The starting design is a nanobody that lays its three binding loops (CDRs) across a strand-built face of its target, a cold-shock protein from Alphaproteobacteria.

Target sequence: MALGTVKWFSTTKGYGFIRPDEGARDIFVHITALRRSGLAGLVEGERVEFELTQDSEGKASATSLRLLASAPQDKGAPDPSGD

Starting design: QVQLQESGGGLVAAGGSLRLSCAASGNLRGSLLNGWYRQAPGKERELVASIPFTGDIFYADSVKGRFTISRDNAKNTVYLAMASLKPEDTAVYYCAAVIDINFDSGSSTVKVTEYWGQGTQVTVSS

Numbering runs sequentially along each chain, without an antibody scheme. CDR1 and CDR2 cover the target's Y15, F17, F28 and H30, with CDR2 extending to a helix carrying T32 and R35. CDR3 reaches the target's loop residues K13 and R25. All structures and binding changes here are computed predictions, not laboratory measurements.

Each step modifies the template, the best design so far. Substituted positions always belong to the binder, and the residues they contact belong to the target.

We begin with D to Q at position 56, F to R at 103 and E to V at 114. D56 hydrogen-bonds through backbone to H30 and T32, F103 rests against K59, and E114 forms a salt bridge with K13 and a hydrogen bond with Y15. If these substitutions are introduced, binding is predicted to weaken sharply. Q56 adds a hydrogen bond to R36 and R103 bonds to the E57 backbone, but V114 only grazes Y15. Losing the charge pair is a plausible cause.

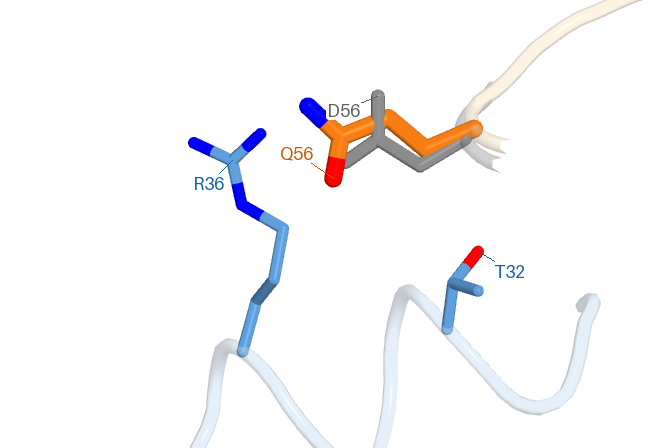
D to Q at binder position 56 near target T32 and R36, with the old side chain gray, the new one orange and target residues blue. Each close-up shows one of several predicted models, with close polar atoms joined by dashes; the description keeps to bonds found in a majority of the models.

Next comes S to L at position 31 in CDR1, where serine makes a backbone hydrogen bond to K59. Benchmarked against the template, this variant ranks higher for predicted binding and replaces it. L31 keeps that bond, while binder R29 gains a salt bridge with E57 and binder F53 settles against F28 and D55. The benefit seems indirect, perhaps from repositioned loops.

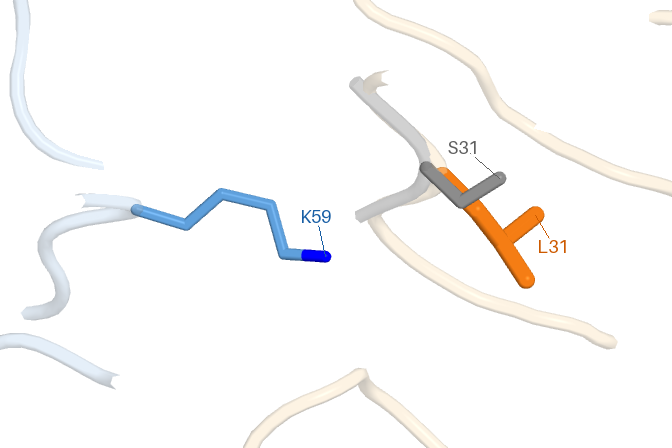
S to L at position 31, with target K59.

Now take S to L at position 50, F to G at 53 and F to L at 103. S50 hydrogen-bonds to H30, F53 nestles among F28, D55, K59, A60 and S61, and F103 contacts E57 and K59. For this trio, the predicted binding verdict is strongly unfavorable. L50 meets G14 instead of H30, and neither G53 nor L103 holds a lasting contact. Removing a well-surrounded ring and a hydrogen bond probably both cost something.

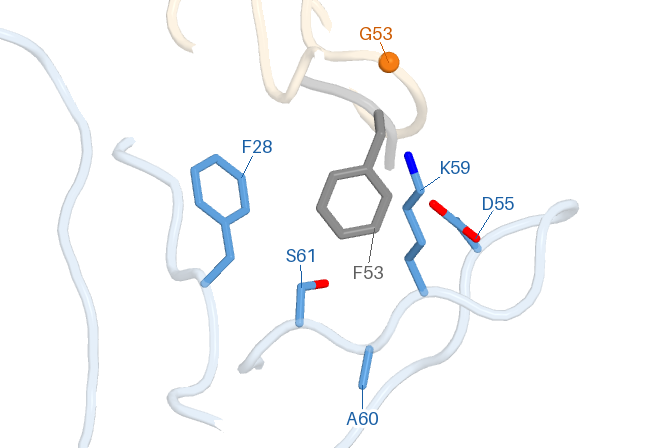
F to G at position 53, with target F28, D55, K59, A60 and S61.

The following step makes L to E at position 32, V to W at 110 and V to F at 112. All three original residues touch F17, with L32 also on F28, V110 on R25 and D26, and V112 on Y15. The set appears to impair predicted binding. E32 pairs with R25 and F112 adds W8, but E32 and W110 both leave F17. A carboxylate is likely a poor cover for this aromatic patch.

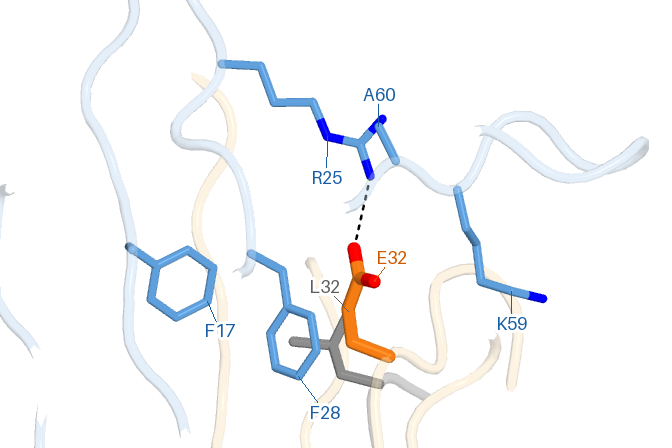
L to E at position 32, with target F17, R25, F28, K59 and A60.

Consider R to S at position 29, F to Y at 53 and F to I at 103. R29 pairs with E57, while the two rings flank K59. If these are introduced, binding is expected to improve, so the variant becomes the template. S29 gives up the salt bridge, but Y53 hydrogen-bonds to S61, I103 lies along E57, G58 and K59, and binder G30 gains a backbone bond to E57. A closer fit there may explain the shared gain.

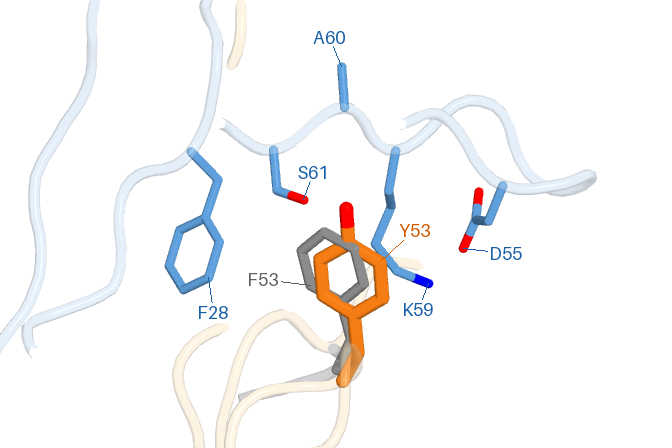
F to Y at position 53, with target F28, D55, K59, A60 and S61.

Within CDR3, we try D to R at position 100, S to D at 108 and E to L at 114. D100 and E114 form salt bridges with R25 and K13, and S108 touches A24. Compared with the template, the variant ranks far lower for predicted binding. D108 stays on A24, R100 bonds to the D26 backbone, and L114 merely leans on K13. Both salt bridges are gone, which is the likeliest explanation.

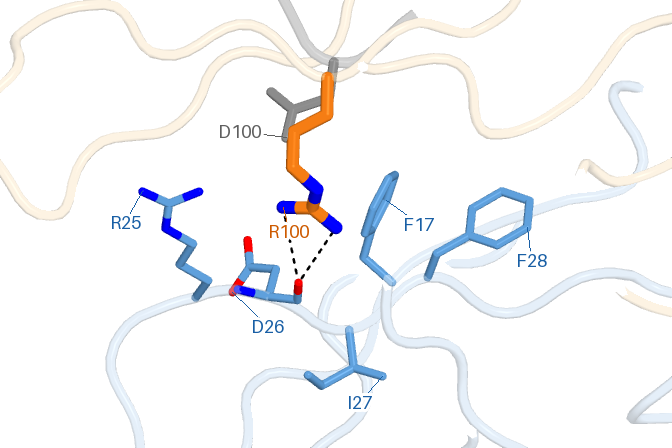
D to R at position 100, with target F17, R25, D26, I27 and F28.

Another step combines L to F at position 31, S to G at 50 and I to V at 103. L31 now only brushes K59, S50 bonds to H30, and I103 spans E57 to K59. Here the computed binding verdict is strongly unfavorable. F31 makes a backbone bond to K59, but G50 has no hydroxyl for H30 and V103 leaves its loop, scarcely reaching R25. Either loss could matter.

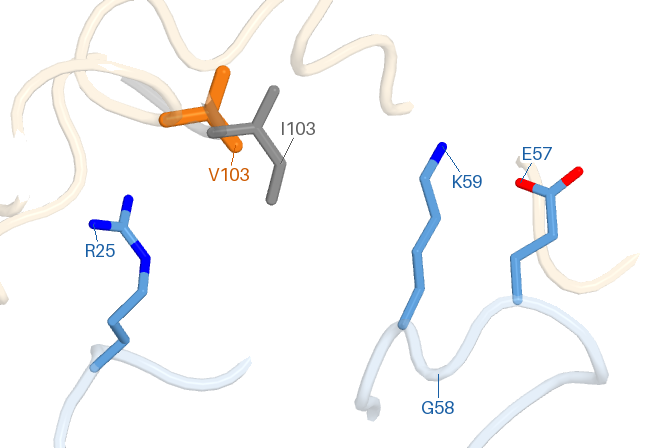
I to V at position 103, with target R25, E57, G58 and K59.

Next are D to N at position 56, F to W at 58 and E to K at 114. D56 contacts T32 and pairs with R36, F58 lies against I31 and R35, and E114 holds K13 and Y15. Together they appear to impair predicted binding severely. The variant cannot be placed reliably, so its contacts are unknown. Removing two acids and putting a lysine near K13 would plausibly disfavor this basic surface.

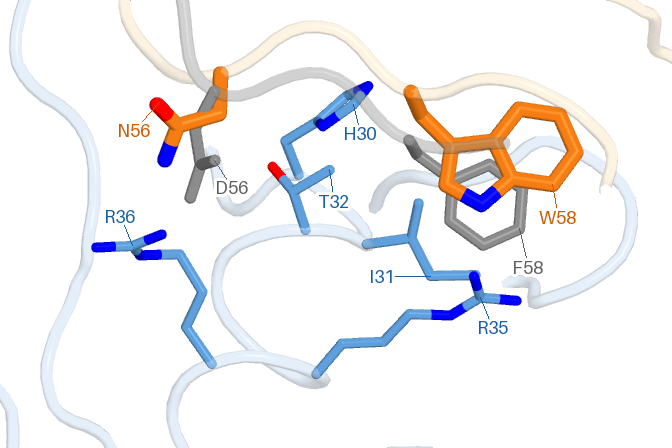
D to N at position 56 and F to W at 58, with target H30, I31, T32, R35 and R36.

We turn to L to Y at position 32, P to A at 52 and Y to F at 53. L32 touches F17, F28 and K59, P52 touches F28 and H30, and Y53 bonds to S61. If all three are introduced, binding is predicted to improve, and they are carried forward. The partners stay the same, minus the hydrogen bond to S61, so the contacts do not explain the gain. A ring at 32 may simply fit the target's phenylalanines more snugly.

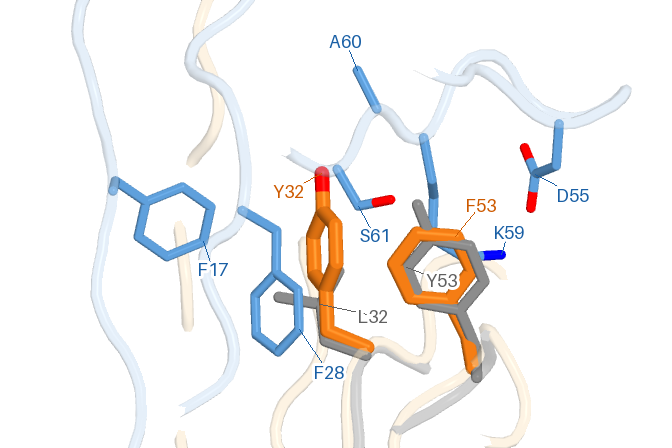
Y to F at position 53 and L to Y at 32, with target F17, F28, D55, K59, A60 and S61.

Then come Y to F at position 32, F to P at 53 and V to A at 98. Y32 covers F17, F28 and K59, F53 contacts F28, D55, K59 and S61, and V98 touches Y15. Benchmarked against the template, this variant ranks far lower for predicted binding. F32 remains on the aromatic patch and A98 on Y15, but P53 retains only D55. Losing the ring at 53 is again a likely cause.

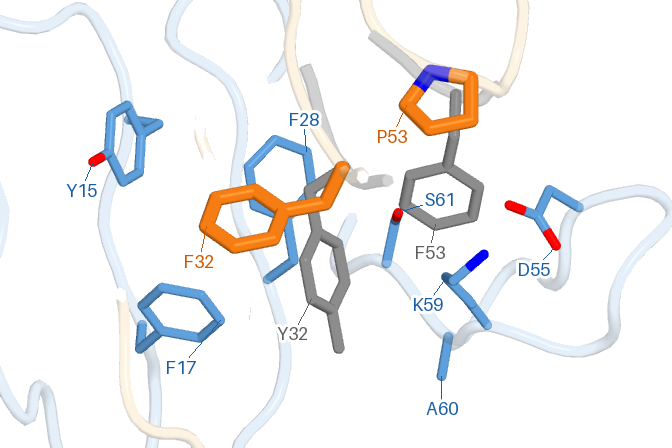
Y to F at position 32 and F to P at 53, with target Y15, F17, F28, D55, K59, A60 and S61.

Now take G to N at position 30, I to Y at 103 and S to T at 108. G30 makes a backbone bond to E57, I103 rests on the same residue, and S108 meets A24. For these, the predicted binding verdict is unfavorable. Y103 reaches R25 and the E57 backbone, and T108 keeps A24, but N30 loses its bond. Glycine may permit a backbone shape that larger residues resist.

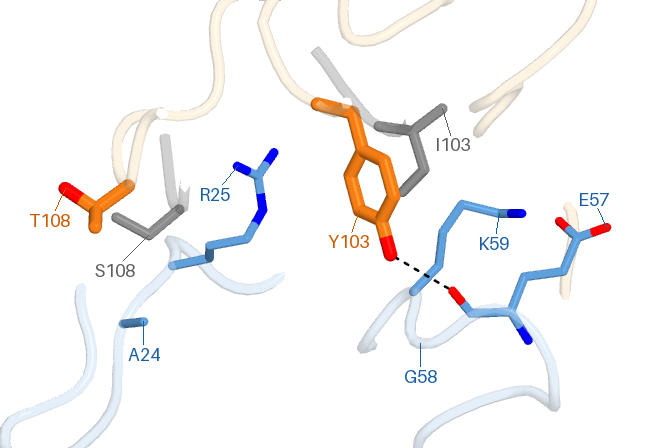
I to Y at position 103 and S to T at 108, with target A24, R25, E57, G58 and K59.

The next substitution is F to L at position 58, whose ring lies against I31 and R35. It appears to have little effect on predicted binding, and the template stands. L58 keeps only I31. Binder S50 loses its bond to H30 while binder D56 gains one to T32, so losses and gains may balance.

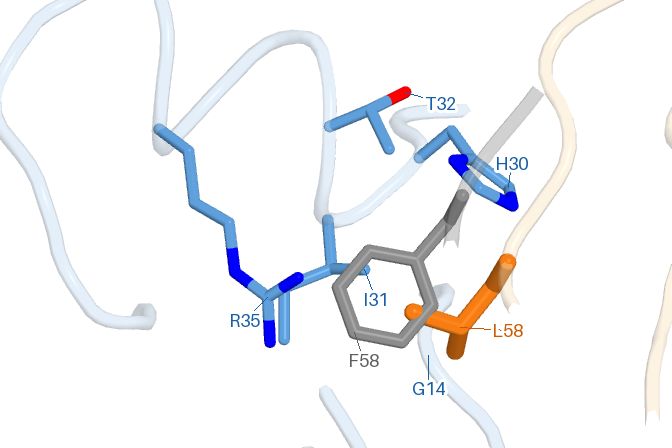
F to L at position 58, with target G14, H30, I31, T32 and R35.

Consider S to H at position 108, which touches A24. If it is introduced, binding is expected to stay about the same, so it is not kept. H108 also touches only A24, suggesting a peripheral site with room to spare.

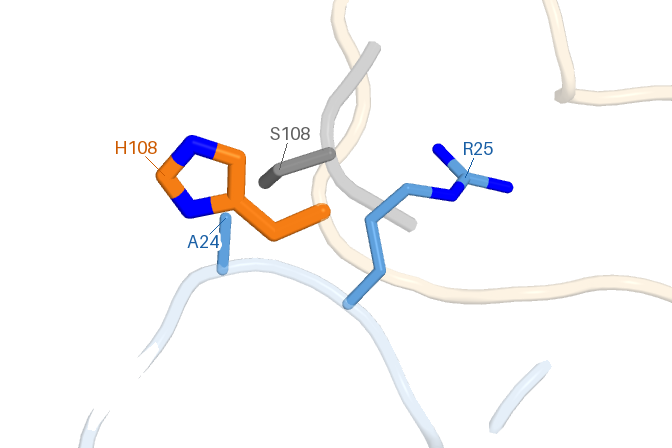
S to H at position 108, with target A24 and R25.

We next combine Y to F at position 32, V to S at 110 and E to D at 114. Y32 covers F17, F28 and K59, V110 contacts F17, R25 and D26, and E114 holds K13 and Y15. Against the template, the variant ranks about equally for predicted binding and is not adopted. F32 keeps the same partners, S110 bonds to the D26 backbone, and D114 preserves both polar links. A ring at 32 and an acid at 114 seem more important than their exact identities.

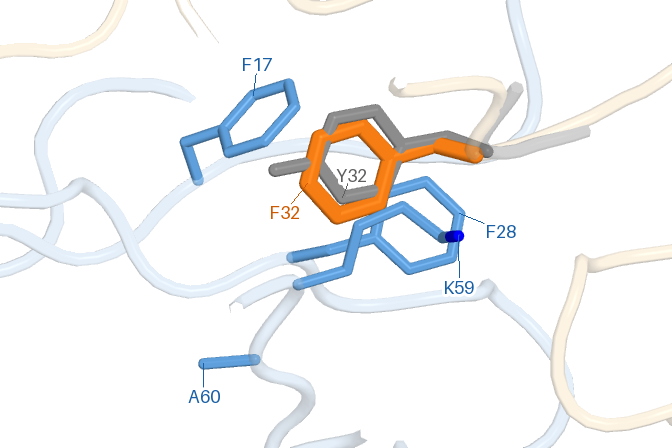
Y to F at position 32, with target F17, F28, K59 and A60.

Another step makes G to R at position 30, V to A at 98 and D to F at 100. These residues engage E57, Y15 and R25, respectively. The modelled binding verdict is strongly unfavorable. R30 and A98 make only glancing contacts, and F100 lies on F17 while binder Y32 loses it. The added ring apparently cannot offset the lost salt bridge and backbone bond.

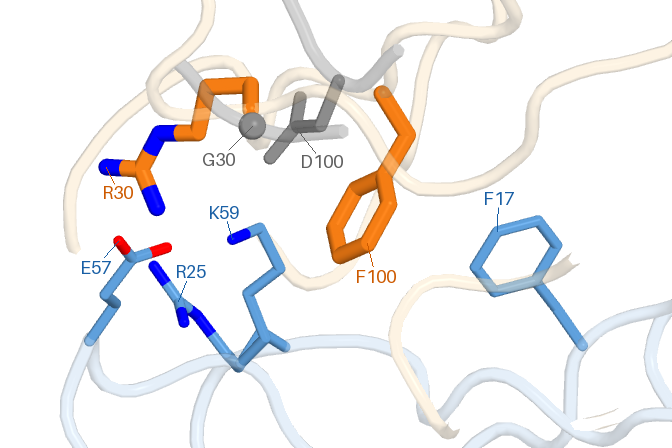
G to R at position 30 and D to F at 100, with target F17, R25, E57 and K59.

Now try S to D at position 108 alone, again beside A24. It appears to leave predicted binding essentially unchanged, and the template stays. D108 keeps that contact, which suggests that its companions at 100 and 114 drove the earlier decline.

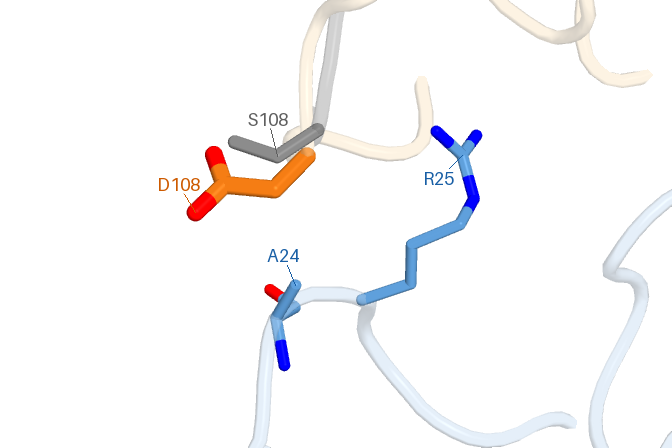
S to D at position 108, with target A24 and R25.

Consider L to D at position 31, D to T at 56 and E to I at 114. L31 skims K59, D56 pairs with R36, and E114 holds K13 and Y15. If these are introduced, binding is predicted to weaken greatly. No trustworthy arrangement of the complex emerges, though the removal of two salt-bridging acids is a reasonable suspect.

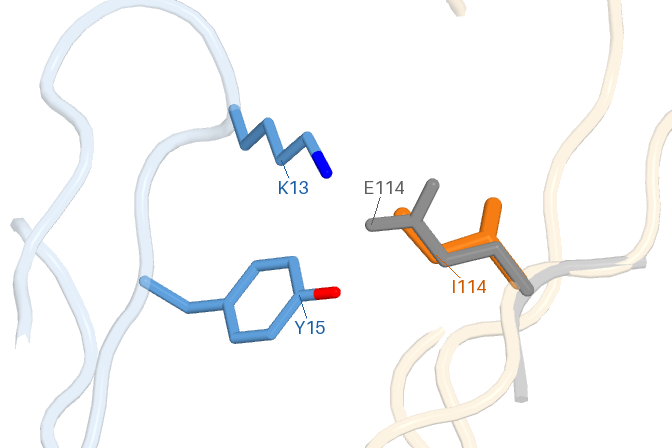
E to I at position 114, laid onto the template's pose, with target K13 and Y15.

The best design overall is the current template, with a confidently modelled interface and far better predicted binding than the start. It carries R to S at position 29, S to L at 31, L to Y at 32, P to A at 52 and F to I at 103.

Final design: QVQLQESGGGLVAAGGSLRLSCAASGNLSGLYLNGWYRQAPGKERELVASIAFTGDIFYADSVKGRFTISRDNAKNTVYLAMASLKPEDTAVYYCAAVIDINIDSGSSTVKVTEYWGQGTQVTVSS

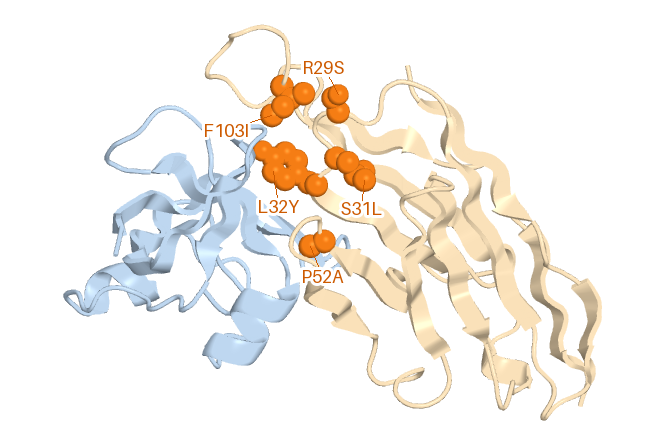
The whole final complex, with the target pale blue, the binder pale orange and side chains that differ from the start as orange spheres.

Against this target, the predictions favor a hydrophobic center ringed by acids. Binder positions 32 and 53 suit aromatic rings over the target's F17, F28 and K59, supported by L33, A52 and V98 on the binder. Acids at 100 and 114 meet the target's R25 and K13. D56 meets R36, although it was only ever changed alongside 114. Glycine at 30, serine at 50 and isoleucine at 103 are worth keeping, while 108 is permissive and 58 accepts leucine. Most of this evidence comes from combined substitutions, but it argues against putting an acid at 32, removing the ring at 53, or neutralizing or reversing the charges at 100 and 114.